# A minibinder against ribosomal protein L7Ae

The starting design was a 64-residue minibinder whose three helices lay against a largely helical patch of its target, ribosomal protein L7Ae from Lachnospiraceae. Every structure and outcome described here was computed, and none was measured in an experiment.

Starting binder sequence: SVNPPDLYEFLVAQGRKAGVTLSQHIEDVKEFRRDVREIPGAAYPARVLLAVIERLEAERRARQ

Target sequence: MIDPIFSMLGLAQKAGRIASGEFSVEKAVKERKAYLVIIAEDASDNTKKHFTDMCNYRNIPYRIHGESSDLGPCLGKAFRMTVAVCDAGFAKSIIDKIDRFCTARRNLNGEN

In silico complex, binder last:
């Protein structure tokens, strides 16, 4: 079974619909090209606050998902702390998959 | 877009991590492609996945 979240990110990257890394994500957000920002779970509190504040100011959806070592390889990098998805359809599909994953993880952690 | 990731290598690594046969992995990527085809405007991305599937199928033939 392939990982649908990271595989979708890799596909979006191949299609030219990803900006990754702090500078490129900020640029994509400011240019109104970002439809979703993903921030690594292992990013510093300062990095998380910076990108969540920037997204909230502009009403751009964001999710904190994946380790930087998971986000990097699907984009051809060793690690990445931030990723912008620059396509509305990919962004919606990725959001839905992340939200399903988070729900499933809560259930497995015994929230019965 | 100047330096796109090697999607093929990423998907090969996923199949290896999952411990499935190459034939099962090809079917998994085909199922993923069916999901991608449902995304509005995803005709080009779906064609990219088809090319990946063809490379995987060629790899399977080369191993026989």
């Amino acid at each position: 079974m392939i990982d649908p979240i990271f595989s979708m990110l890799g596909l979006a990257q191949k299609a030219g619909r990803i900006a990754s890394g702090e500078f490129s994500v900020e640029k994509a957000v400011k240019e109104r090209k970002a439809y979703l920002v993903i921030i690594a779970e292992d990013a510093s509190d300062n990095t998380k606050k910076h990108f969540t504040d920037m997204c909230n100011y502009r009403n751009i959806p964001y999710r904190i998902h994946g380790e930087s070592s998971d986000l990097g390889p699907c984009l051809g990098k060793a690690f990445r702390m931030t990723v912008a998805v620059c396509d509305a359809g990919f962004a919606k599909s990725i959001i839905d998959k992340i939200d399903r994953f988070c729900t499933a993880r809560r259930n497995l952690n015994g929230e019965n | 877009s100047v330096n796109p990731p090697d999607l093929y290598e990423f998907l090969v690594a996923q199949g290896r991590k999952a411990g499935v046969t190459l034939s099962q992995h090809i079917e998994d990527v085909k199922e993923f492609r069916r999901d991608v085809r449902e995304i509005p405007g995803a005709a080009y991305p779906a064609r990219v996945l088809l090319a990946v599937i063809e490379r995987l199928e060629a790899e399977r033939r080369a191993r026989q």

Target Leu11 was the hub, surrounded by binder Leu7, Phe32, Val36, Pro45, Val48 and Leu49. The binder's first helix also reached the target's stretch from Pro73 to Leu75, while binder Gln14 and Asp28 made hydrogen bonds near the target's N-terminus. Each mutant was made from, and compared with, the best design so far, called the template.

## Around target Leu11 and along the binder's first helix

The first mutant changed proline 45 to methionine in the binder's third helix, where the proline rested on target Leu11 and Phe90. In predicted binding, the advantage went to the template. Met45 kept target Leu11 but traded Phe90 for Lys14, and the binder shifted. New contacts formed, including binder Val2 with target Leu75, but binder Leu7 left target Leu11 and binder Gln14 lost its hydrogen bonds. Proline's compact ring probably seated the helix better.

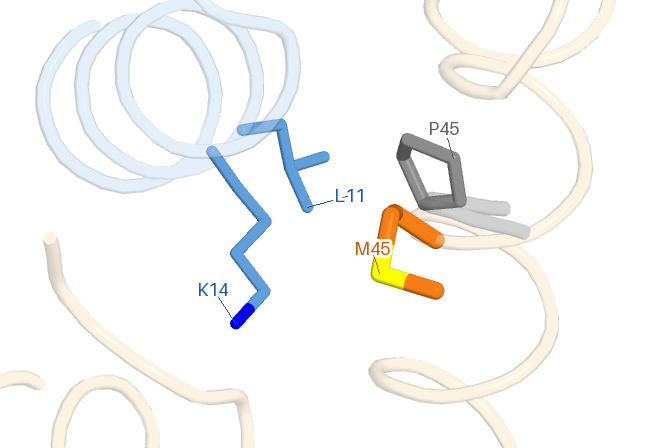
Proline 45 to methionine, with the old binder laid onto the new pose, the old side chain gray, the new one orange, and target Leu11 and Lys14 blue. Throughout, dashed lines are the polar contacts of just the one model drawn; a bond that most other predictions lack is treated as absent in the text.

In the binder's second helix, phenylalanine 32 was changed to valine. Its ring had covered target Ile2, Ser7, Met8 and Leu11. Set against the template, this mutant ranked far lower for predicted binding. It could not be placed on the target with confidence. Valine is also hydrophobic, but was probably too short to span that surface.

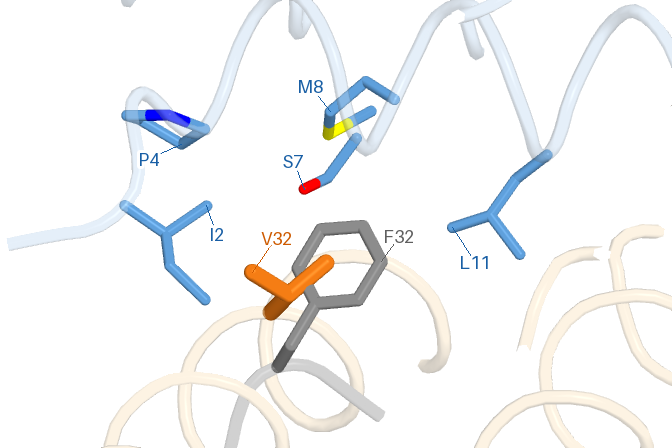
Phenylalanine 32 to valine, with target Ile2, Pro4, Ser7, Met8 and Leu11.

Phenylalanine 10 to tryptophan altered a residue of the binder's first helix that lay against target Phe6, Pro73 and Cys74. The change was expected to make binding weaker. No reliable arrangement of the complex emerged. The larger double ring may have fitted poorly in a space suited to a plain phenyl group.

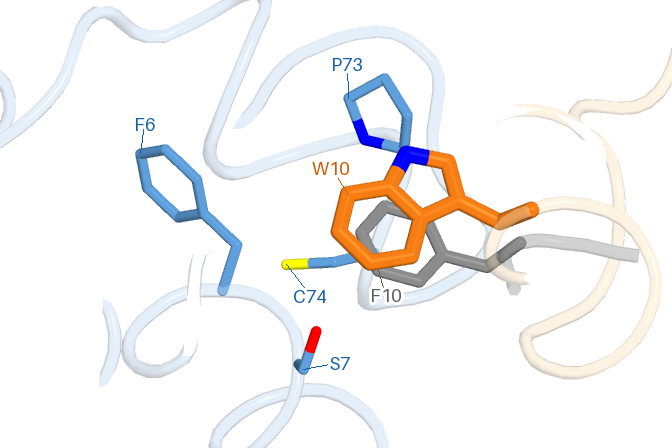
Phenylalanine 10 to tryptophan, with target Phe6, Ser7, Pro73 and Cys74.

One turn along, binder glutamine 14 was changed to lysine. The glutamine touched target Ile2 and Asp3, and hydrogen-bonded to Ser7 and the backbone of Asp3. After this change, the binder was predicted to hold far more loosely, and its position became uncertain. An amide both donates and accepts hydrogen bonds, whereas the longer, charged lysine only donates, which may explain the loss.

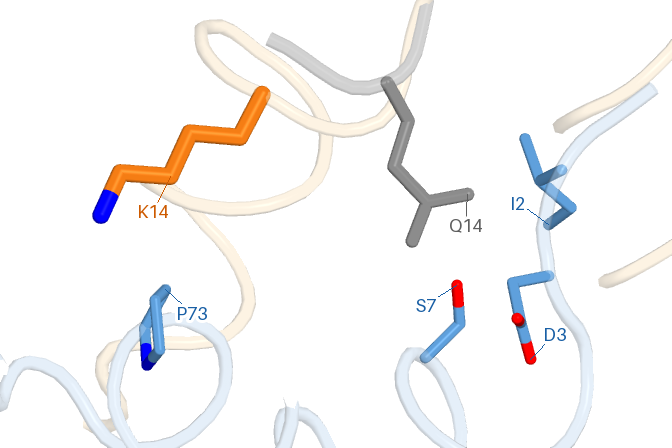
Glutamine 14 to lysine, with the mutant laid onto the earlier design's pose beside target Ile2, Asp3, Ser7 and Pro73.

Binder proline 45, on target Leu11 and Phe90, was next changed to alanine. According to the prediction, this mutant bound worse than the template. Its contacts could not be assigned reliably. Since both a longer and a smaller side chain fell short, the shape or rigidity of proline itself probably mattered.

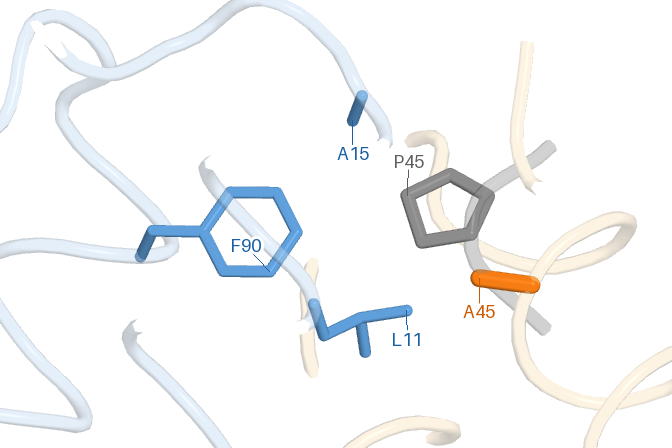
Proline 45 to alanine, with target Leu11, Ala15 and Phe90.

Another mutant changed binder phenylalanine 10 to valine, replacing the ring that met target Phe6, Pro73 and Cys74. The computed comparison of binding favored the template by a wide margin. The mutant had no well-defined placement, and a short, branched side chain presumably could not fill the space the ring left.

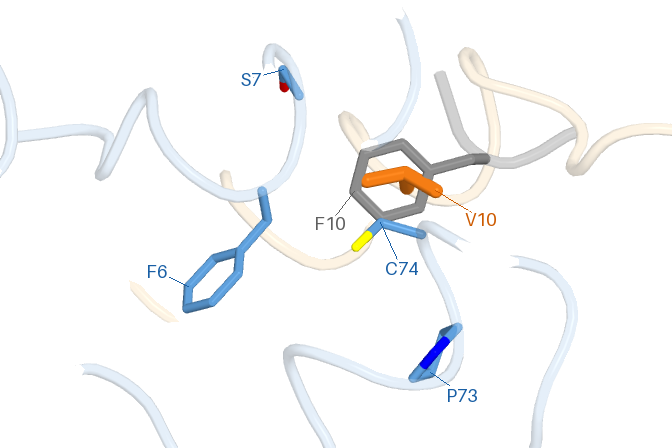
Phenylalanine 10 to valine, with target Phe6, Ser7, Pro73 and Cys74.

## The edges of the interface

Near the end of the binder's first helix, alanine 18, which only grazed target Met1, was changed to leucine. Compared with the template, the mutant ranked far lower for modelled binding. No trustworthy pose was found. The position may have had little room for a larger side chain, despite its light contact.

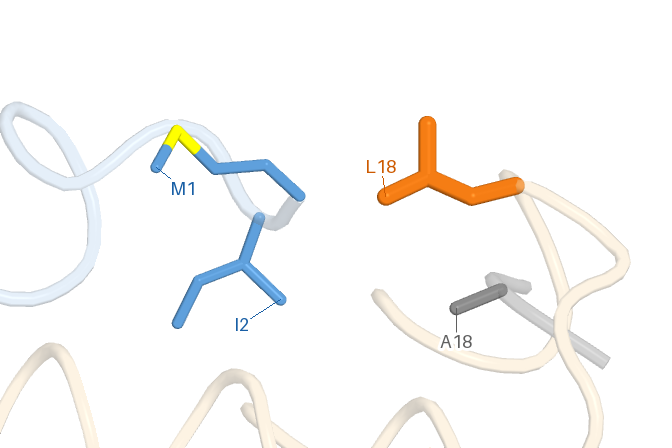
Alanine 18 to leucine, with target Met1 and Ile2.

In the binder's second helix, arginine 37, which had no lasting contact with the target, was changed to methionine. This was expected to make binding tighter, and the mutant became the template. Met37 made no consistent contact either, so the contacts did not explain the gain. An indirect effect of removing a positive charge was one possibility.

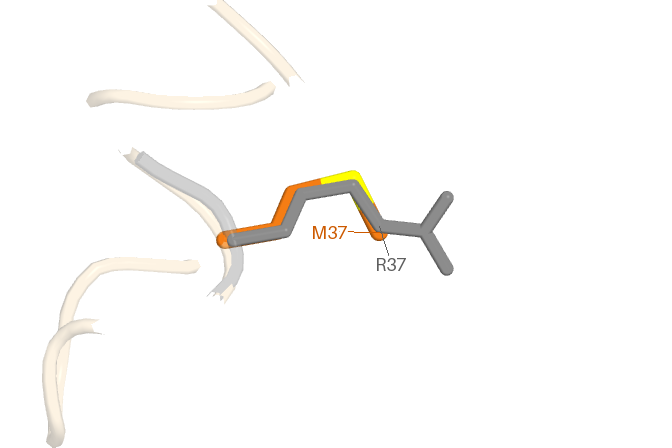
Arginine 37 to methionine, with no target residue near enough to be drawn.

With Met37 carried forward, valine 20 was changed to tyrosine. The valine sat in the loop after the binder's first helix and brushed target Met1. After the change, the binder was predicted to hold far more loosely. Binder Tyr20 and Ala18 both met target Ile2, but Ala18 left target Met1, and binder Gln14 lost its hydrogen bonds to target Asp3 and Ser7. The added bulk seemed to disturb the fit of the target's N-terminus.

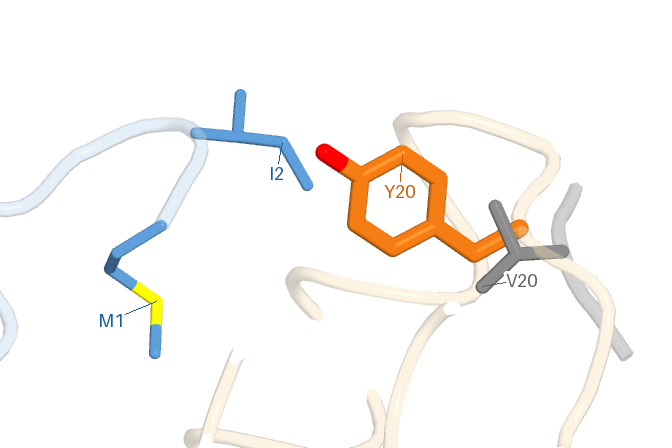
Valine 20 to tyrosine, with target Met1 and Ile2.

In the loop after the binder's second helix, isoleucine 39 was changed to phenylalanine. In this template it nestled against target Met8, Gly89, Phe90 and Ser93. The prediction had the mutant binding far worse than the template. Phe39 kept those partners except Ser93, and the backbone of binder Gly41 lost a hydrogen bond to target Arg17. The broad ring may have pushed the loop out of position.

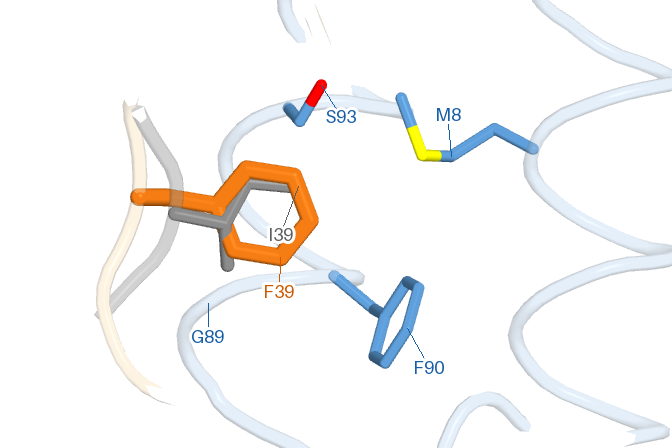
Isoleucine 39 to phenylalanine, with target Met8, Gly89, Phe90 and Ser93.

At the start of the binder's first helix, proline 5 was changed to glutamate. In this template the proline only skimmed target Pro73 and Gly76. In predicted binding, a large advantage went to the mutant, which became the template, carrying both Glu5 and Met37.

Glu5 had no persistent partner on the target, but the binder settled differently. Binder Val2 gained target Leu11 and Ala15, and binder Asp6 reached target Lys14. Meanwhile binder Pro4 left target Gly76, and binder Phe10 left target Phe6 and Pro73. Replacing proline may have freed the binder's N-terminal segment to make these new contacts, though the added negative charge could also have contributed.

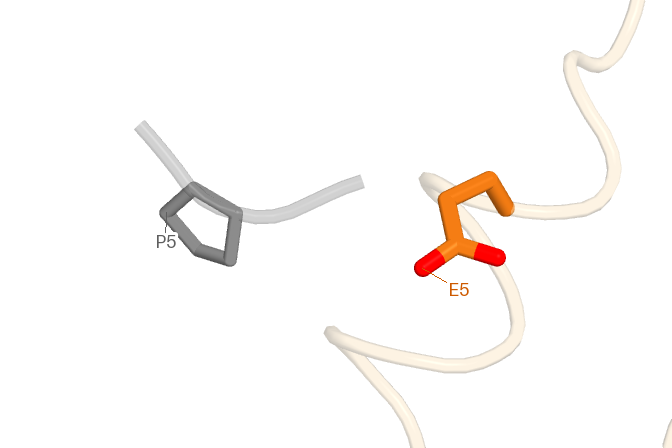
Proline 5 to glutamate, with the old binder laid onto the new pose and no target residue near enough to be drawn.

## The target's N-terminus and the adjoining helix

Aspartate 28, in the binder's second helix, was changed to valine. It had lain against target Met1 and Ile2 and hydrogen-bonded to the backbone of Ile2. Beside the new template, the mutant ranked far lower for computed binding. Where it would sit was unclear. Valine's side chain cannot accept a hydrogen bond, so the change probably removed an anchor for the target's exposed backbone.

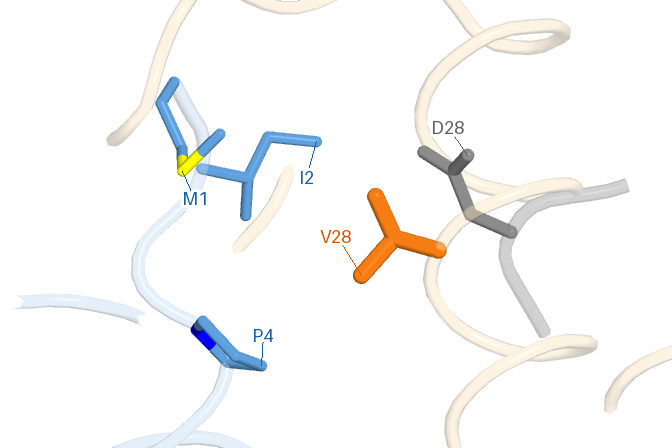
Aspartate 28 to valine, with target Met1, Ile2 and Pro4.

Binder alanine 18, now resting on target Ile2, was changed to tyrosine. The change was expected to weaken binding greatly, and it left the pose unresolved. Together with leucine in the earlier template, this suggested that the position had little tolerance for bulk, whether aliphatic or aromatic.

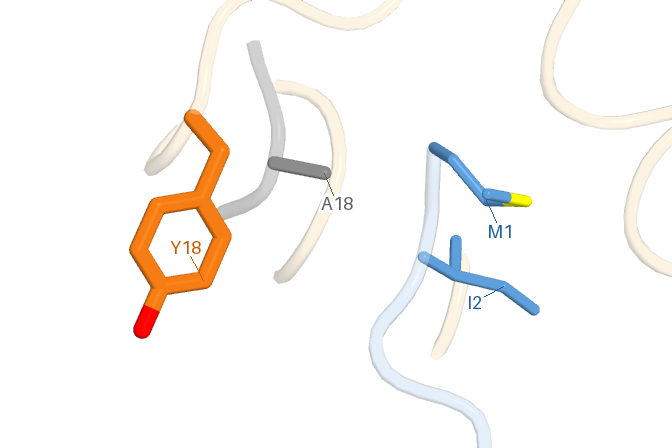
Alanine 18 to tyrosine, with the mutant laid onto the earlier design's pose beside target Met1 and Ile2.

Binder phenylalanine 10, which now lay over target Ser7, Gly10, Lys14 and Cys74, was changed to tyrosine. Afterward, the modelled binding was far looser. Tyr10 kept target Gly10 and Lys14 and hydrogen-bonded to the backbone of target Phe6, but lost Ser7 and Cys74. Target Ile2 parted from binder Gln14 and Ala18 and met binder Phe32 instead. Accommodating the hydroxyl apparently cost more in packing than the new bond returned.

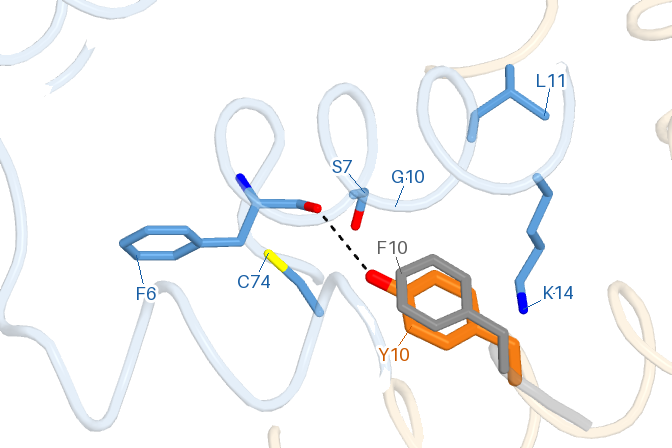
Phenylalanine 10 to tyrosine, with target Phe6, Ser7, Gly10, Leu11, Lys14 and Cys74.

Valine 20, the binder loop residue in contact with target Met1, was changed to methionine. According to the prediction, the mutant bound far worse than the template. Met20 touched both target Met1 and Ile2, so the contacts alone did not account for the drop. As with tyrosine, a larger side chain may have suited the loop less well than compact valine.

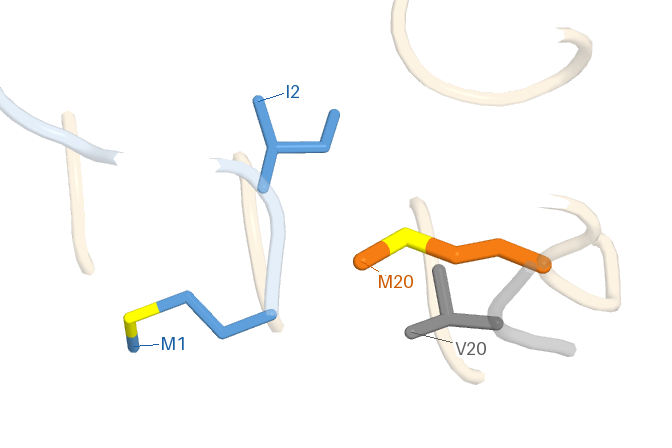
Valine 20 to methionine, with target Met1 and Ile2.

Phenylalanine 10 to asparagine replaced the binder's ring over target Ser7, Gly10, Lys14 and Cys74 with an amide. For predicted binding, the template held a large advantage. The mutant yielded no dependable pose. A small polar group was probably a poor cover for the flat surface that a glycine leaves on a helix.

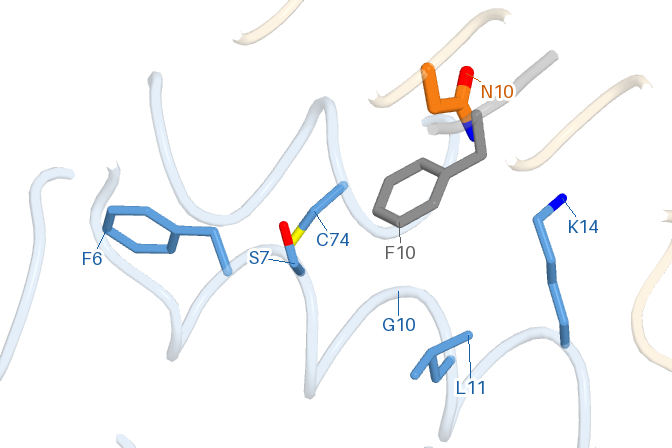
Phenylalanine 10 to asparagine, with target Phe6, Ser7, Gly10, Leu11, Lys14 and Cys74.

## The interface as a whole

The best design carried two changes, arginine 37 to methionine and proline 5 to glutamate. It ranked far above the starting design in predicted binding, and its interface was modelled with confidence.

Final binder sequence: SVNPEDLYEFLVAQGRKAGVTLSQHIEDVKEFRRDVMEIPGAAYPARVLLAVIERLEAERRARQ

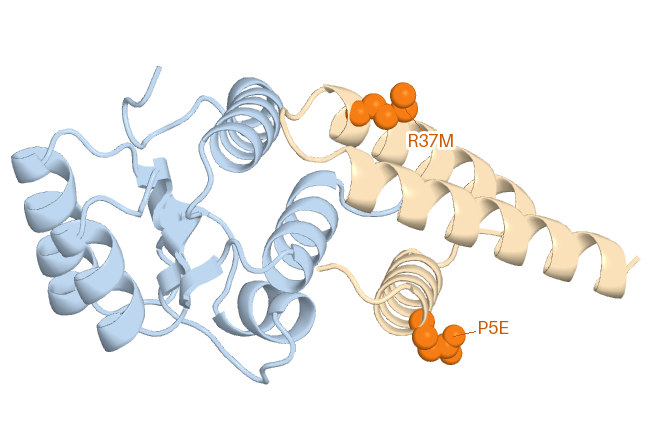
The whole final complex, with the target pale blue, the binder pale orange and the side chains that differ from the start as orange spheres.

The predictions favored a hydrophobic cover for the target's first helix. Binder Val2, Leu7, Phe32, Val36 and Pro45 enclosed target Leu11, while binder Phe32, Val36 and Ile39 covered target Met8. The binder did better with a large ring at position 32, a branched aliphatic side chain at 39 and proline at 45. At position 10, phenylalanine outranked larger, smaller and more polar replacements.

At the target's N-terminus, the predictions favored compact binder residues at 18 and 20, a hydrogen-bond acceptor at 28, and glutamine over lysine at 14, although that comparison was made in the starting pose. Salt bridges joined binder Asp6, Lys17 and Asp35 to target Lys14, Asp70 and Lys97, respectively, but no mutant tested their worth.

The changes to avoid, by these predictions, were shrinking the binder's aromatic anchors, removing its hydrogen-bonding group at 28, and adding bulk at 18, 20 or 39. The favored design kept those contact residues and differed at positions 5 and 37, where the new side chains had no steady contact with the target.